The target is a bacterial DUF302 domain-containing protein: MKQTLLQQKYPVFHLEIAKEETSCATVDDIIARLQARIDAEPNVAEIAVFDHYAHTSSFGGDIHPEILAAKNLVFCFGYKLPDPVMLSVRPRSIGVADLGTRFVISFLEAPMEIATTAMEGWCKEIADKVVAA

The starting antibody Fv, with its heavy chain (HC) and light chain (LC) each numbered sequentially, is: VH: EVQLVESGGGLVQPGGSLRLSCATSGYDIDKYAIHWMRQAPGKGLEWVAGIDPSVDVTSHNQRFMDRFTISVDKSTSTAYMQMNSLRAEDTAVYYCARHAKPGGGDGPSTIDVWGQGTLVTVSS VL: DIQMTQSPSSLSASVGDRVTITCRASQDIGDALNWYQQKPGKAPKLLIYYADDLQSGVPSRFSGSGSGTDYTLTISSLQPEDFATYYCQQNVIIAWTFGQGTKVEIK

Co-folded model of the target and the binder:
Amino acid sequence: MKQTLLQQKYPVFHLEIAKEETSCATVDDIIARLQARIDAEPNVAEIAVFDHYAHTSSFGGDIHPEILAAKNLVFCFGYKLPDPVMLSVRPRSIGVADLGTRFVISFLEAPMEIATTAMEGWCKEIADKVVAA
Amino acid sequence: EVQLVESGGGLVQPGGSLRLSCATSGYDIDKYAIHWMRQAPGKGLEWVAGIDPSVDVTSHNQRFMDRFTISVDKSTSTAYMQMNSLRAEDTAVYYCARHAKPGGGDGPSTIDVWGQGTLVTVSS
Amino acid sequence: DIQMTQSPSSLSASVGDRVTITCRASQDIGDALNWYQQKPGKAPKLLIYYADDLQSGVPSRFSGSGSGTDYTLTISSLQPEDFATYYCQQNVIIAWTFGQGTKVEIK
Repeated sequence: MKQTLLQQKYPVFHLEIAKEETSCATVDDIIARLQARIDAEPNVAEIAVFDHYAHTSSFGGDIHPEILAAKNLVFCFGYKLPDPVMLSVRPRSIGVADLGTRFVISFLEAPMEIATTAMEGWCKEIADKVVAA
Repeated sequence: EVQLVESGGGLVQPGGSLRLSCATSGYDIDKYAIHWMRQAPGKGLEWVAGIDPSVDVTSHNQRFMDRFTISVDKSTSTAYMQMNSLRAEDTAVYYCARHAKPGGGDGPSTIDVWGQGTLVTVSS
Repeated sequence: DIQMTQSPSSLSASVGDRVTITCRASQDIGDALNWYQQKPGKAPKLLIYYADDLQSGVPSRFSGSGSGTDYTLTISSLQPEDFATYYCQQNVIIAWTFGQGTKVEIK
């Protein structure tokens, strides 16, 4: 995945996937794939799917004109909460957006390196087709 | 009673193939993942592959380079591991085990039940 | 991959002794560490999960501790039935990895 600094501060992992590069047709297809990966993980629990498009639309908020659908998969690593400030970095979220010709999948870097590596691996699996140049 | 029973082990020549079975009973197969571990003679435990039967999602240890594939038949509550291109280093006892999914069973999300194991010997 | 290193590889002790086995992870595993007991010819049995939680039916002489990269299994008073090989396992993310094992022998 591409690593960038959102607002020159916040490490973000993101992946643009052309619809030809994936067997997934919709945001919901991608969310279901990610949910299945999380479900198979022994120390990761799904919490919610947040429909960000419906949320922003409900207030009459502006949505970038290329975004046709947008959801966040919310989940958490681990079974213990050892320190109250961990709430600032938990739970985790993976954002999925449909831009017509492509999907954008993104998340904020997690404090634990292994959590970031796992999220990156799950997202990369969505691009499951080889595309000719 | 919850049981996992492995079968299909035996003697095979290098380059050969073998299919292991893990027959499960006494629990809701959709509430648990199934995993294969192996243990070479006199050696430690190694995770091989796993499957979540409810969504038919598999995970594989990349050390085995796609030589082993896992599947499940929910109608018979049986998981399978197809082992291909077997090598002498694959000689081991193979265990299947279940892992409770978060919120799935009573108690913690852990590997709580193991089968008895089935021996695979890869020898000329 | 996360490497799990146990120490010692083997030990001998008398009934009633306090036994300590250590496990080191190659990176922070956030207390996602399990301990297993394996007796000869048997499948492994879960003893401790999440570093310090005792599995149901496991005797209270077994305990776990540690955090980050360093974890310990303790048997407070060794019994004859405790001769076995003990394994640690990181349970953060698959692919799971196990320590090489510690064989405990009763004198």

All structures and binding effects described here come from computational prediction, not from laboratory measurement.

With HC S109K and LC N91Y, is the binder predicted to become less sticky toward the target?

Result: Yes, it is predicted to be less sticky. In the reference, which is the starting design, HC S109 in CDR-H3 hydrogen-bonds to the backbone of target P42, and LC N91 in CDR-L3 grazes target P42 and N43. The variant has no reliable modelled placement. Two larger side chains may crowd this loop.

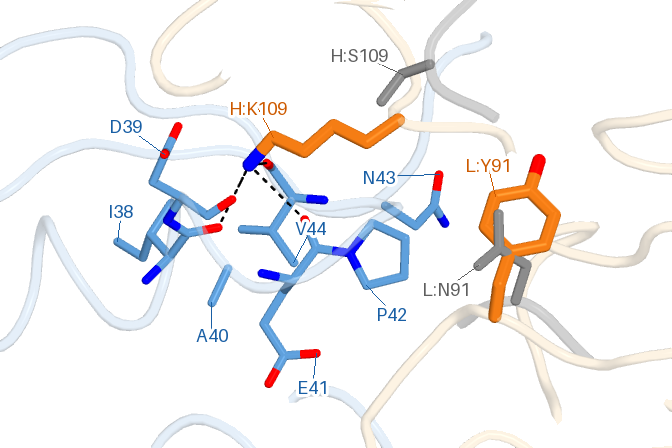
HC S109K and LC N91Y near target P42 and N43, with old side chains gray, new ones orange and target residues blue. In every panel, a dashed line is a polar contact in that particular model; the text counts only contacts that most of the models share.

Would HC S59A with LC D31E be expected to mature affinity?

Result: No, predicted affinity erodes. HC S59 only brushes target R37, and LC D31 has no consistent partner, yet the variant cannot be positioned with confidence. The contacts do not explain the loss.

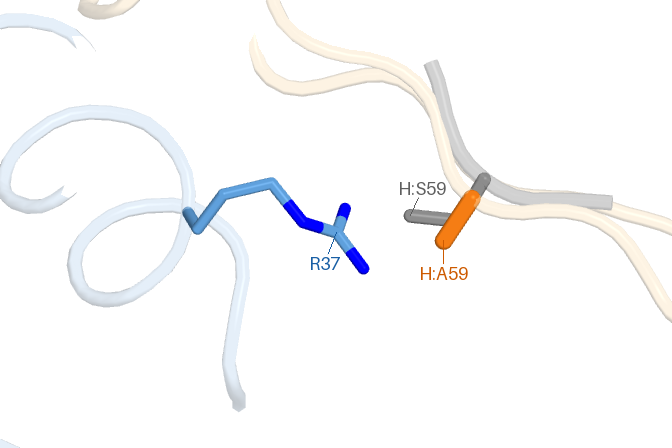
HC S59A near target R37, overlaid on the reference pose.

Do HC S54N, LC A32K and LC N91S impair modelled binding?

Result: Yes, modelled binding is impaired. The original contacts are all faint: HC S54 with target D39, LC A32 with target N43, and LC N91 with target P42 and N43. The variant's placement is uncertain, and no single mutation can be blamed.

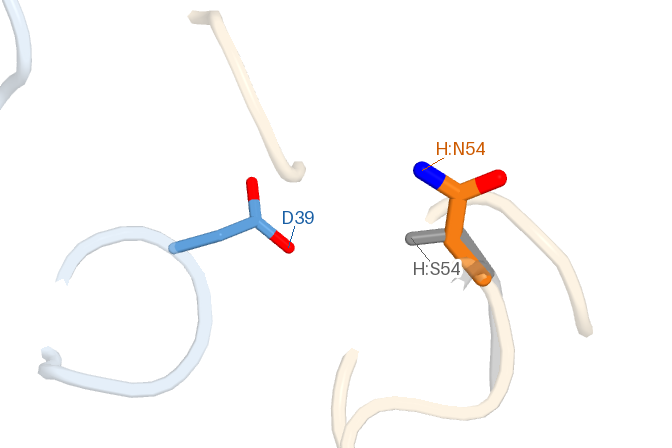
HC S54N beside target D39, overlaid on the reference pose.

After HC V55L, HC S59G and LC Y50H, is predicted binding worse than the reference's?

Result: Yes, it is predicted to bind worse. HC V55 rests on target A36, and HC S59 skims target R37. LC Y50 in CDR-L2 lies against target Y79 and hydrogen-bonds through its backbone to target K80. No dependable pose emerges, perhaps partly because histidine offers a smaller ring for packing.

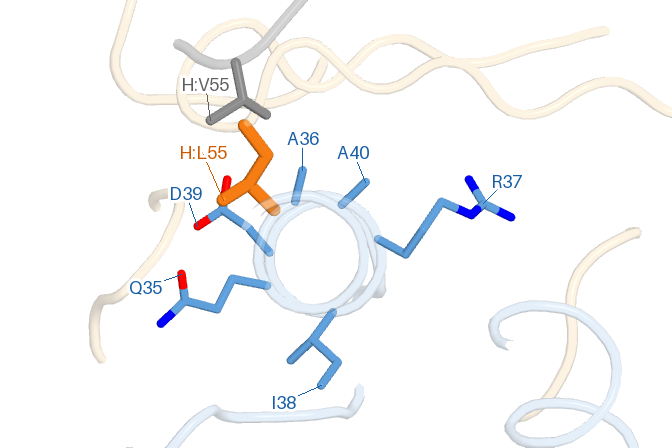
HC V55L beside target Q35 to A40, overlaid on the reference pose.

Do HC A33F, HC D52S, HC P102I and LC G30D make the binder less sticky in the prediction?

Result: No, it is predicted to be far stickier, and this variant becomes the reference. In CDR-H1, HC F33 covers target D39, A40 and P42, where alanine made no steady contact. HC D52S gives up packing on target A40 but removes a negative charge close to target D39.

HC P102 rested on target A45. Isoleucine keeps that contact, adds target P42, N43 and Y79, and forms a backbone-to-backbone hydrogen bond with P42, plausibly using the amide hydrogen that proline lacks. LC G30 only grazed target M112, whereas aspartate packs against it and forms a salt bridge with target R90.

Elsewhere, HC S109 gains a hydrogen bond to target N43, while HC V55 leaves target A36 and HC K101 loses its salt bridge to target D39. Better packing and charge matching probably both help, but the credit is shared.

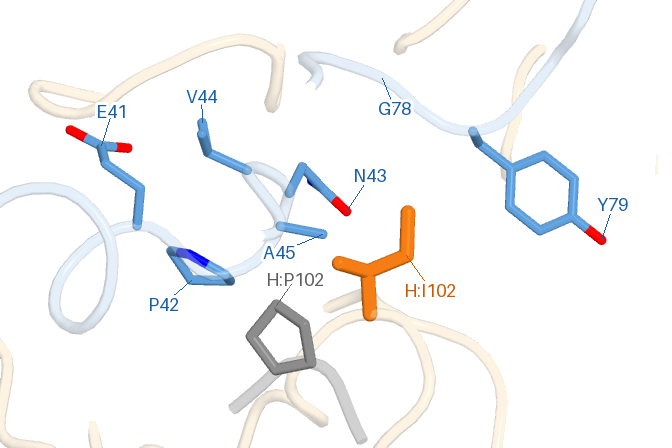
HC P102I among target P42, N43, A45 and Y79.

Would HC F33H, HC S109N and LC N91T count as affinity-maturing in the model?

Result: No, modelled affinity falls. HC H33 keeps target A40 and P42 and trades packing on target D39 for a hydrogen bond to its backbone. HC S52 and S54 also bond to D39. However, HC N109 and LC T91 both lose their predecessors' hydrogen bonds to target N43, and HC I102 loses its bond to target P42. Bonds around P42 and N43 may matter more than those gained.

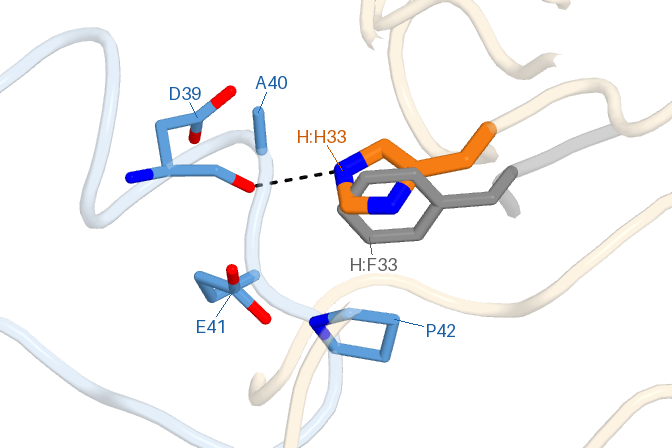
HC F33H beside target D39 to P42.

Are HC P53V and HC S109G predicted to impair binding?

Result: No, predicted binding is left about intact, and the reference stays. Neither residue at HC 53 steadily touches the target. HC G109 gives up serine's hydrogen bond to target P42 but bonds to target N43 through its backbone, so the hydroxyl appears dispensable. Small packing gains nearby accompany the loss of HC I102's contact with target A45.

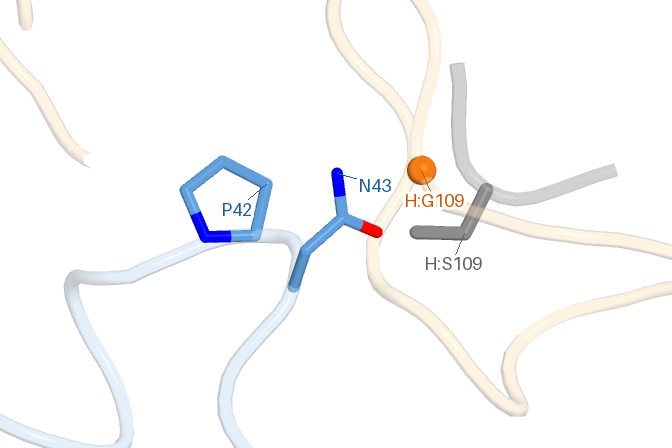
HC S109G next to target P42 and N43.

With HC F33W, HC K101Y and LC Y50W, is this expected to be a worse binder than the reference?

Result: No, it is expected to bind about the same, and the reference is kept. LC W50 loses tyrosine's hydrogen bond to target N43 but spreads beyond target Y79 onto N43, G78 and K80. HC W33 loses target D39, and HC Y101 drops lysine's light contacts around target I38 to V44. HC I102 and S109 lose their bonds to target P42, while HC S59 gains one to target A40. Gains and losses may cancel.

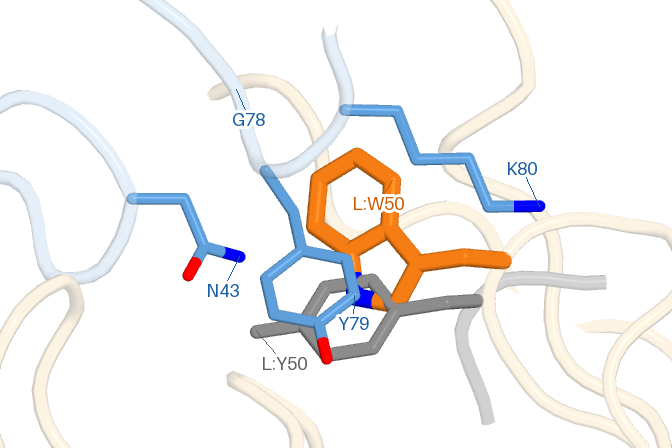
LC Y50W against target N43, G78, Y79 and K80.

With LC I29Y, LC Y50W and LC N91Y, does predicted stickiness drop?

Result: Yes, the binder is predicted to be less sticky. LC Y29 grazes target M112 just as isoleucine did. LC W50 again swaps a hydrogen bond to target N43 for wider packing. LC Y91 keeps the backbone bond to N43 and adds packing there. These contacts do not account for the decline.

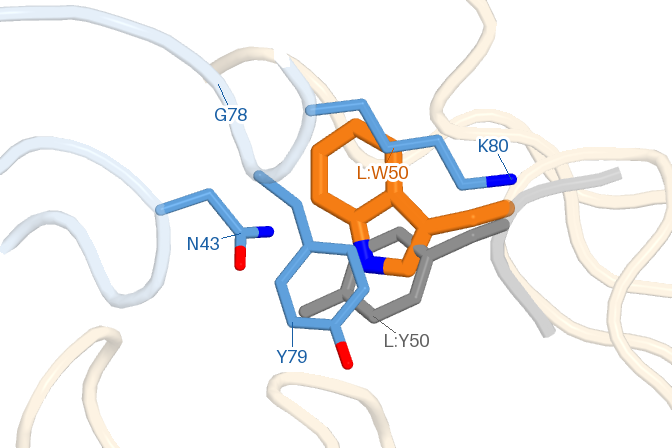
LC Y50W near target N43 and G78 to K80.

Are HC S109G, LC D31F and LC V92I predicted to mature affinity?

Result: Yes, predicted affinity matures, and this variant is the new reference. In CDR-L1, LC F31 replaces aspartate's salt bridge to target K80 with packing on K80 and P82. LC I92 offers target M112 and I114 a larger hydrophobic side chain than valine did. HC G109 again bonds only to target N43, and LC Q27 and D28 reach target E113 and M112, respectively. Since HC S109G appeared in a neutral variant, the added LC nonpolar surface is the likelier source of the gain.

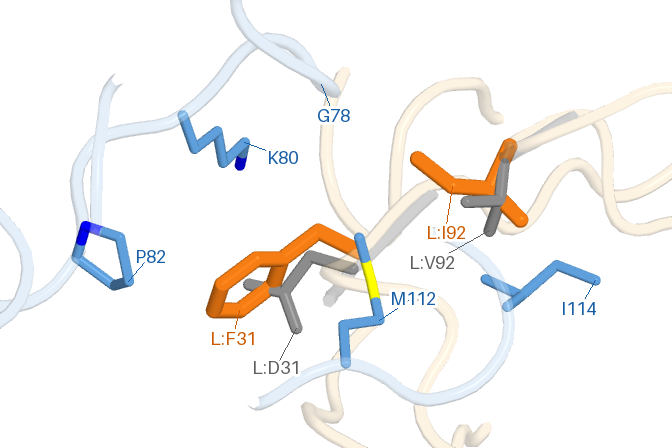
LC V92I and LC D31F with target K80, P82, M112 and I114.

Do HC K101M and LC I93R impair computed binding?

Result: Yes, computed binding is severely impaired. In this reference, HC K101 hydrogen-bonds to the backbone of target I38, D39, E41 and V44, which methionine's side chain cannot reproduce. LC I93 nestles against target E41, F77, I114 and A118, a largely nonpolar patch that probably suits arginine poorly. No trustworthy pose remains. HC K101 was replaced in a neutral variant, though before it made these bonds, so blame is uncertain.

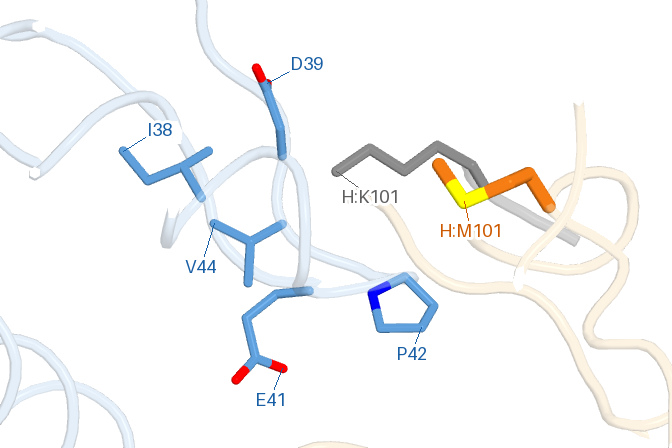
HC K101M near target I38, D39, E41, P42 and V44, overlaid on the reference pose.

After HC F33H, HC H99Q and HC P108G, is modelled binding worse than the reference's?

Result: Yes, it is modelled as binding worse. HC H33 keeps phenylalanine's packing on target A40 and P42 and adds bonds to the backbone of target D39 and A40. HC Q99 stays on P42, as histidine did. But HC G108 only brushes target Y79, where proline packed. HC I102 also leaves Y79, and LC Y50 loses its bond to target K80. New CDR-H2 hydrogen bonds apparently cannot offset these losses.

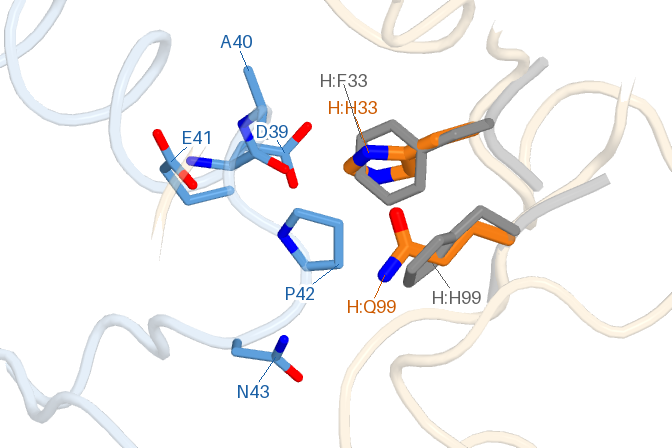
HC F33H and HC H99Q around target D39 to N43.

Do HC V57I and LC I94A leave the binder less sticky in the model?

Result: No, it is modelled as stickier, and this variant becomes the reference. In CDR-H2, HC V57 touched only target A40, while the longer isoleucine also reaches A36 and R37 on that helix. LC A94 gives up isoleucine's packing and backbone bond with target E41. The wider helix contact plausibly outweighs this, although neither mutation is tested alone.

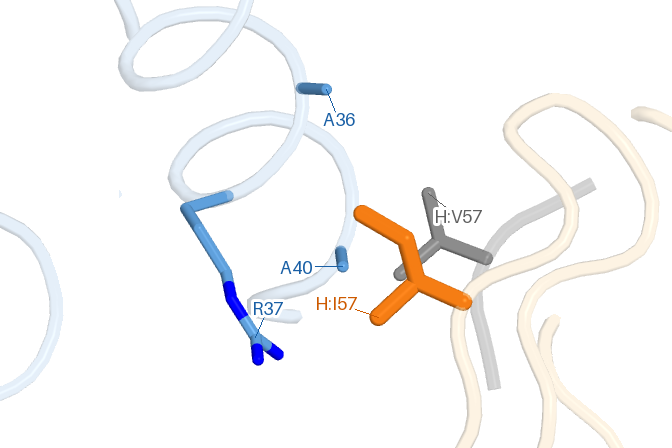
HC V57I against target A36, R37 and A40.

Would HC F33W, HC V55L, LC N91R and LC I93T be considered affinity-maturing in the prediction?

Result: No, predicted affinity erodes sharply. In the reference, HC F33 covers target D39 to P42, HC V55 touches target A40, LC N91 bonds through its backbone to target N43, and LC I93 fills the patch around target F77. The variant cannot be confidently placed. HC F33W was tolerated in another combination, whereas both variants that make LC I93 polar fare very poorly, so that position is a suspect.

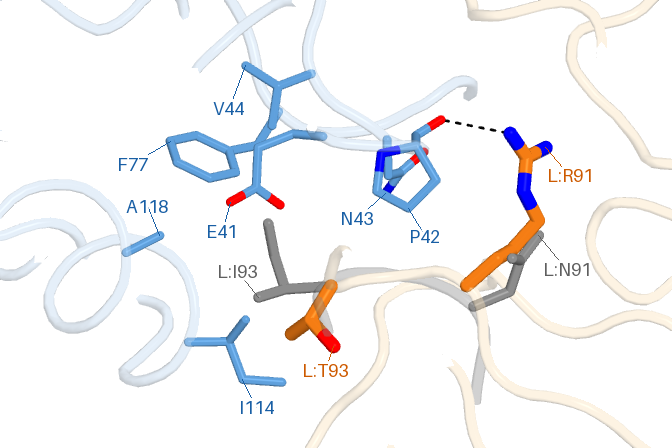
LC I93T and LC N91R near target E41, N43, F77, I114 and A118.

Are HC I102W and LC Q27D expected to impair binding?

Result: Yes, binding is expected to be greatly impaired. HC W102 keeps the backbone bond to target P42 but stops packing on it, reaching target A45 and G78 instead. Neighbouring HC K101 loses its bonds to target I38 and E41 and its contact with P42, suggesting that the bulky ring disturbs the loop. LC Q27 packed on target I114 and bonded to its backbone, whereas aspartate puts a negative charge near target E113.

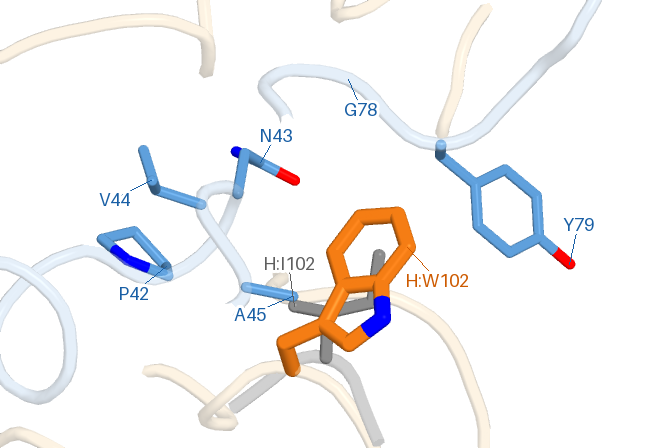
HC I102W among target P42 to A45, G78 and Y79.

The best design overall carries HC A33F, D52S, V57I, P102I and S109G with LC G30D, D31F, V92I and I94A. It is predicted to bind far better than the start, with moderate confidence in its interface: VH: EVQLVESGGGLVQPGGSLRLSCATSGYDIDKYFIHWMRQAPGKGLEWVAGISPSVDITSHNQRFMDRFTISVDKSTSTAYMQMNSLRAEDTAVYYCARHAKIGGGDGPGTIDVWGQGTLVTVSS VL: DIQMTQSPSSLSASVGDRVTITCRASQDIDFALNWYQQKPGKAPKLLIYYADDLQSGVPSRFSGSGSGTDYTLTISSLQPEDFATYYCQQNIIAAWTFGQGTKVEIK

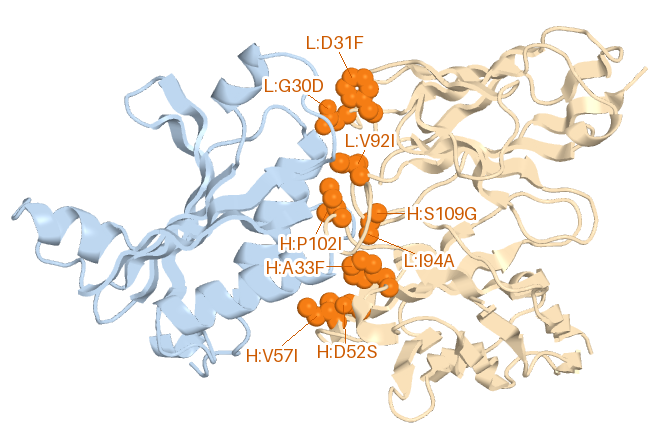
The final complex, with the target pale blue, the binder pale orange and side chains that differ from the start as orange spheres.

The predictions favor a close grip on the target's E41 to N43 loop and its neighbours. That means phenylalanine at HC 33, with HC H99 and LC W96, against target P42, lysine at HC 101 bonding to the target backbone, and isoleucine at HC 102. A small residue at HC 109 and asparagine at LC 91 hold target N43.

Around this centre, they favor hydrophobic packing: HC I57 on the target helix at A36 to A40, HC P108 and LC Y50 on target Y79, LC F31 on target K80 and P82, and LC I92 and I93 across target F77, M112, I114 and A118. Aspartates at LC 30 and LC 52 suit target R90 and K80.

The predictions disfavor acidic residues near target D39 or E113, polar residues at LC 93, histidine at HC 33, tryptophan at HC 102, larger side chains at HC 109 and replacement of LC N91. Because every variant combines mutations, each of these preferences is an inference.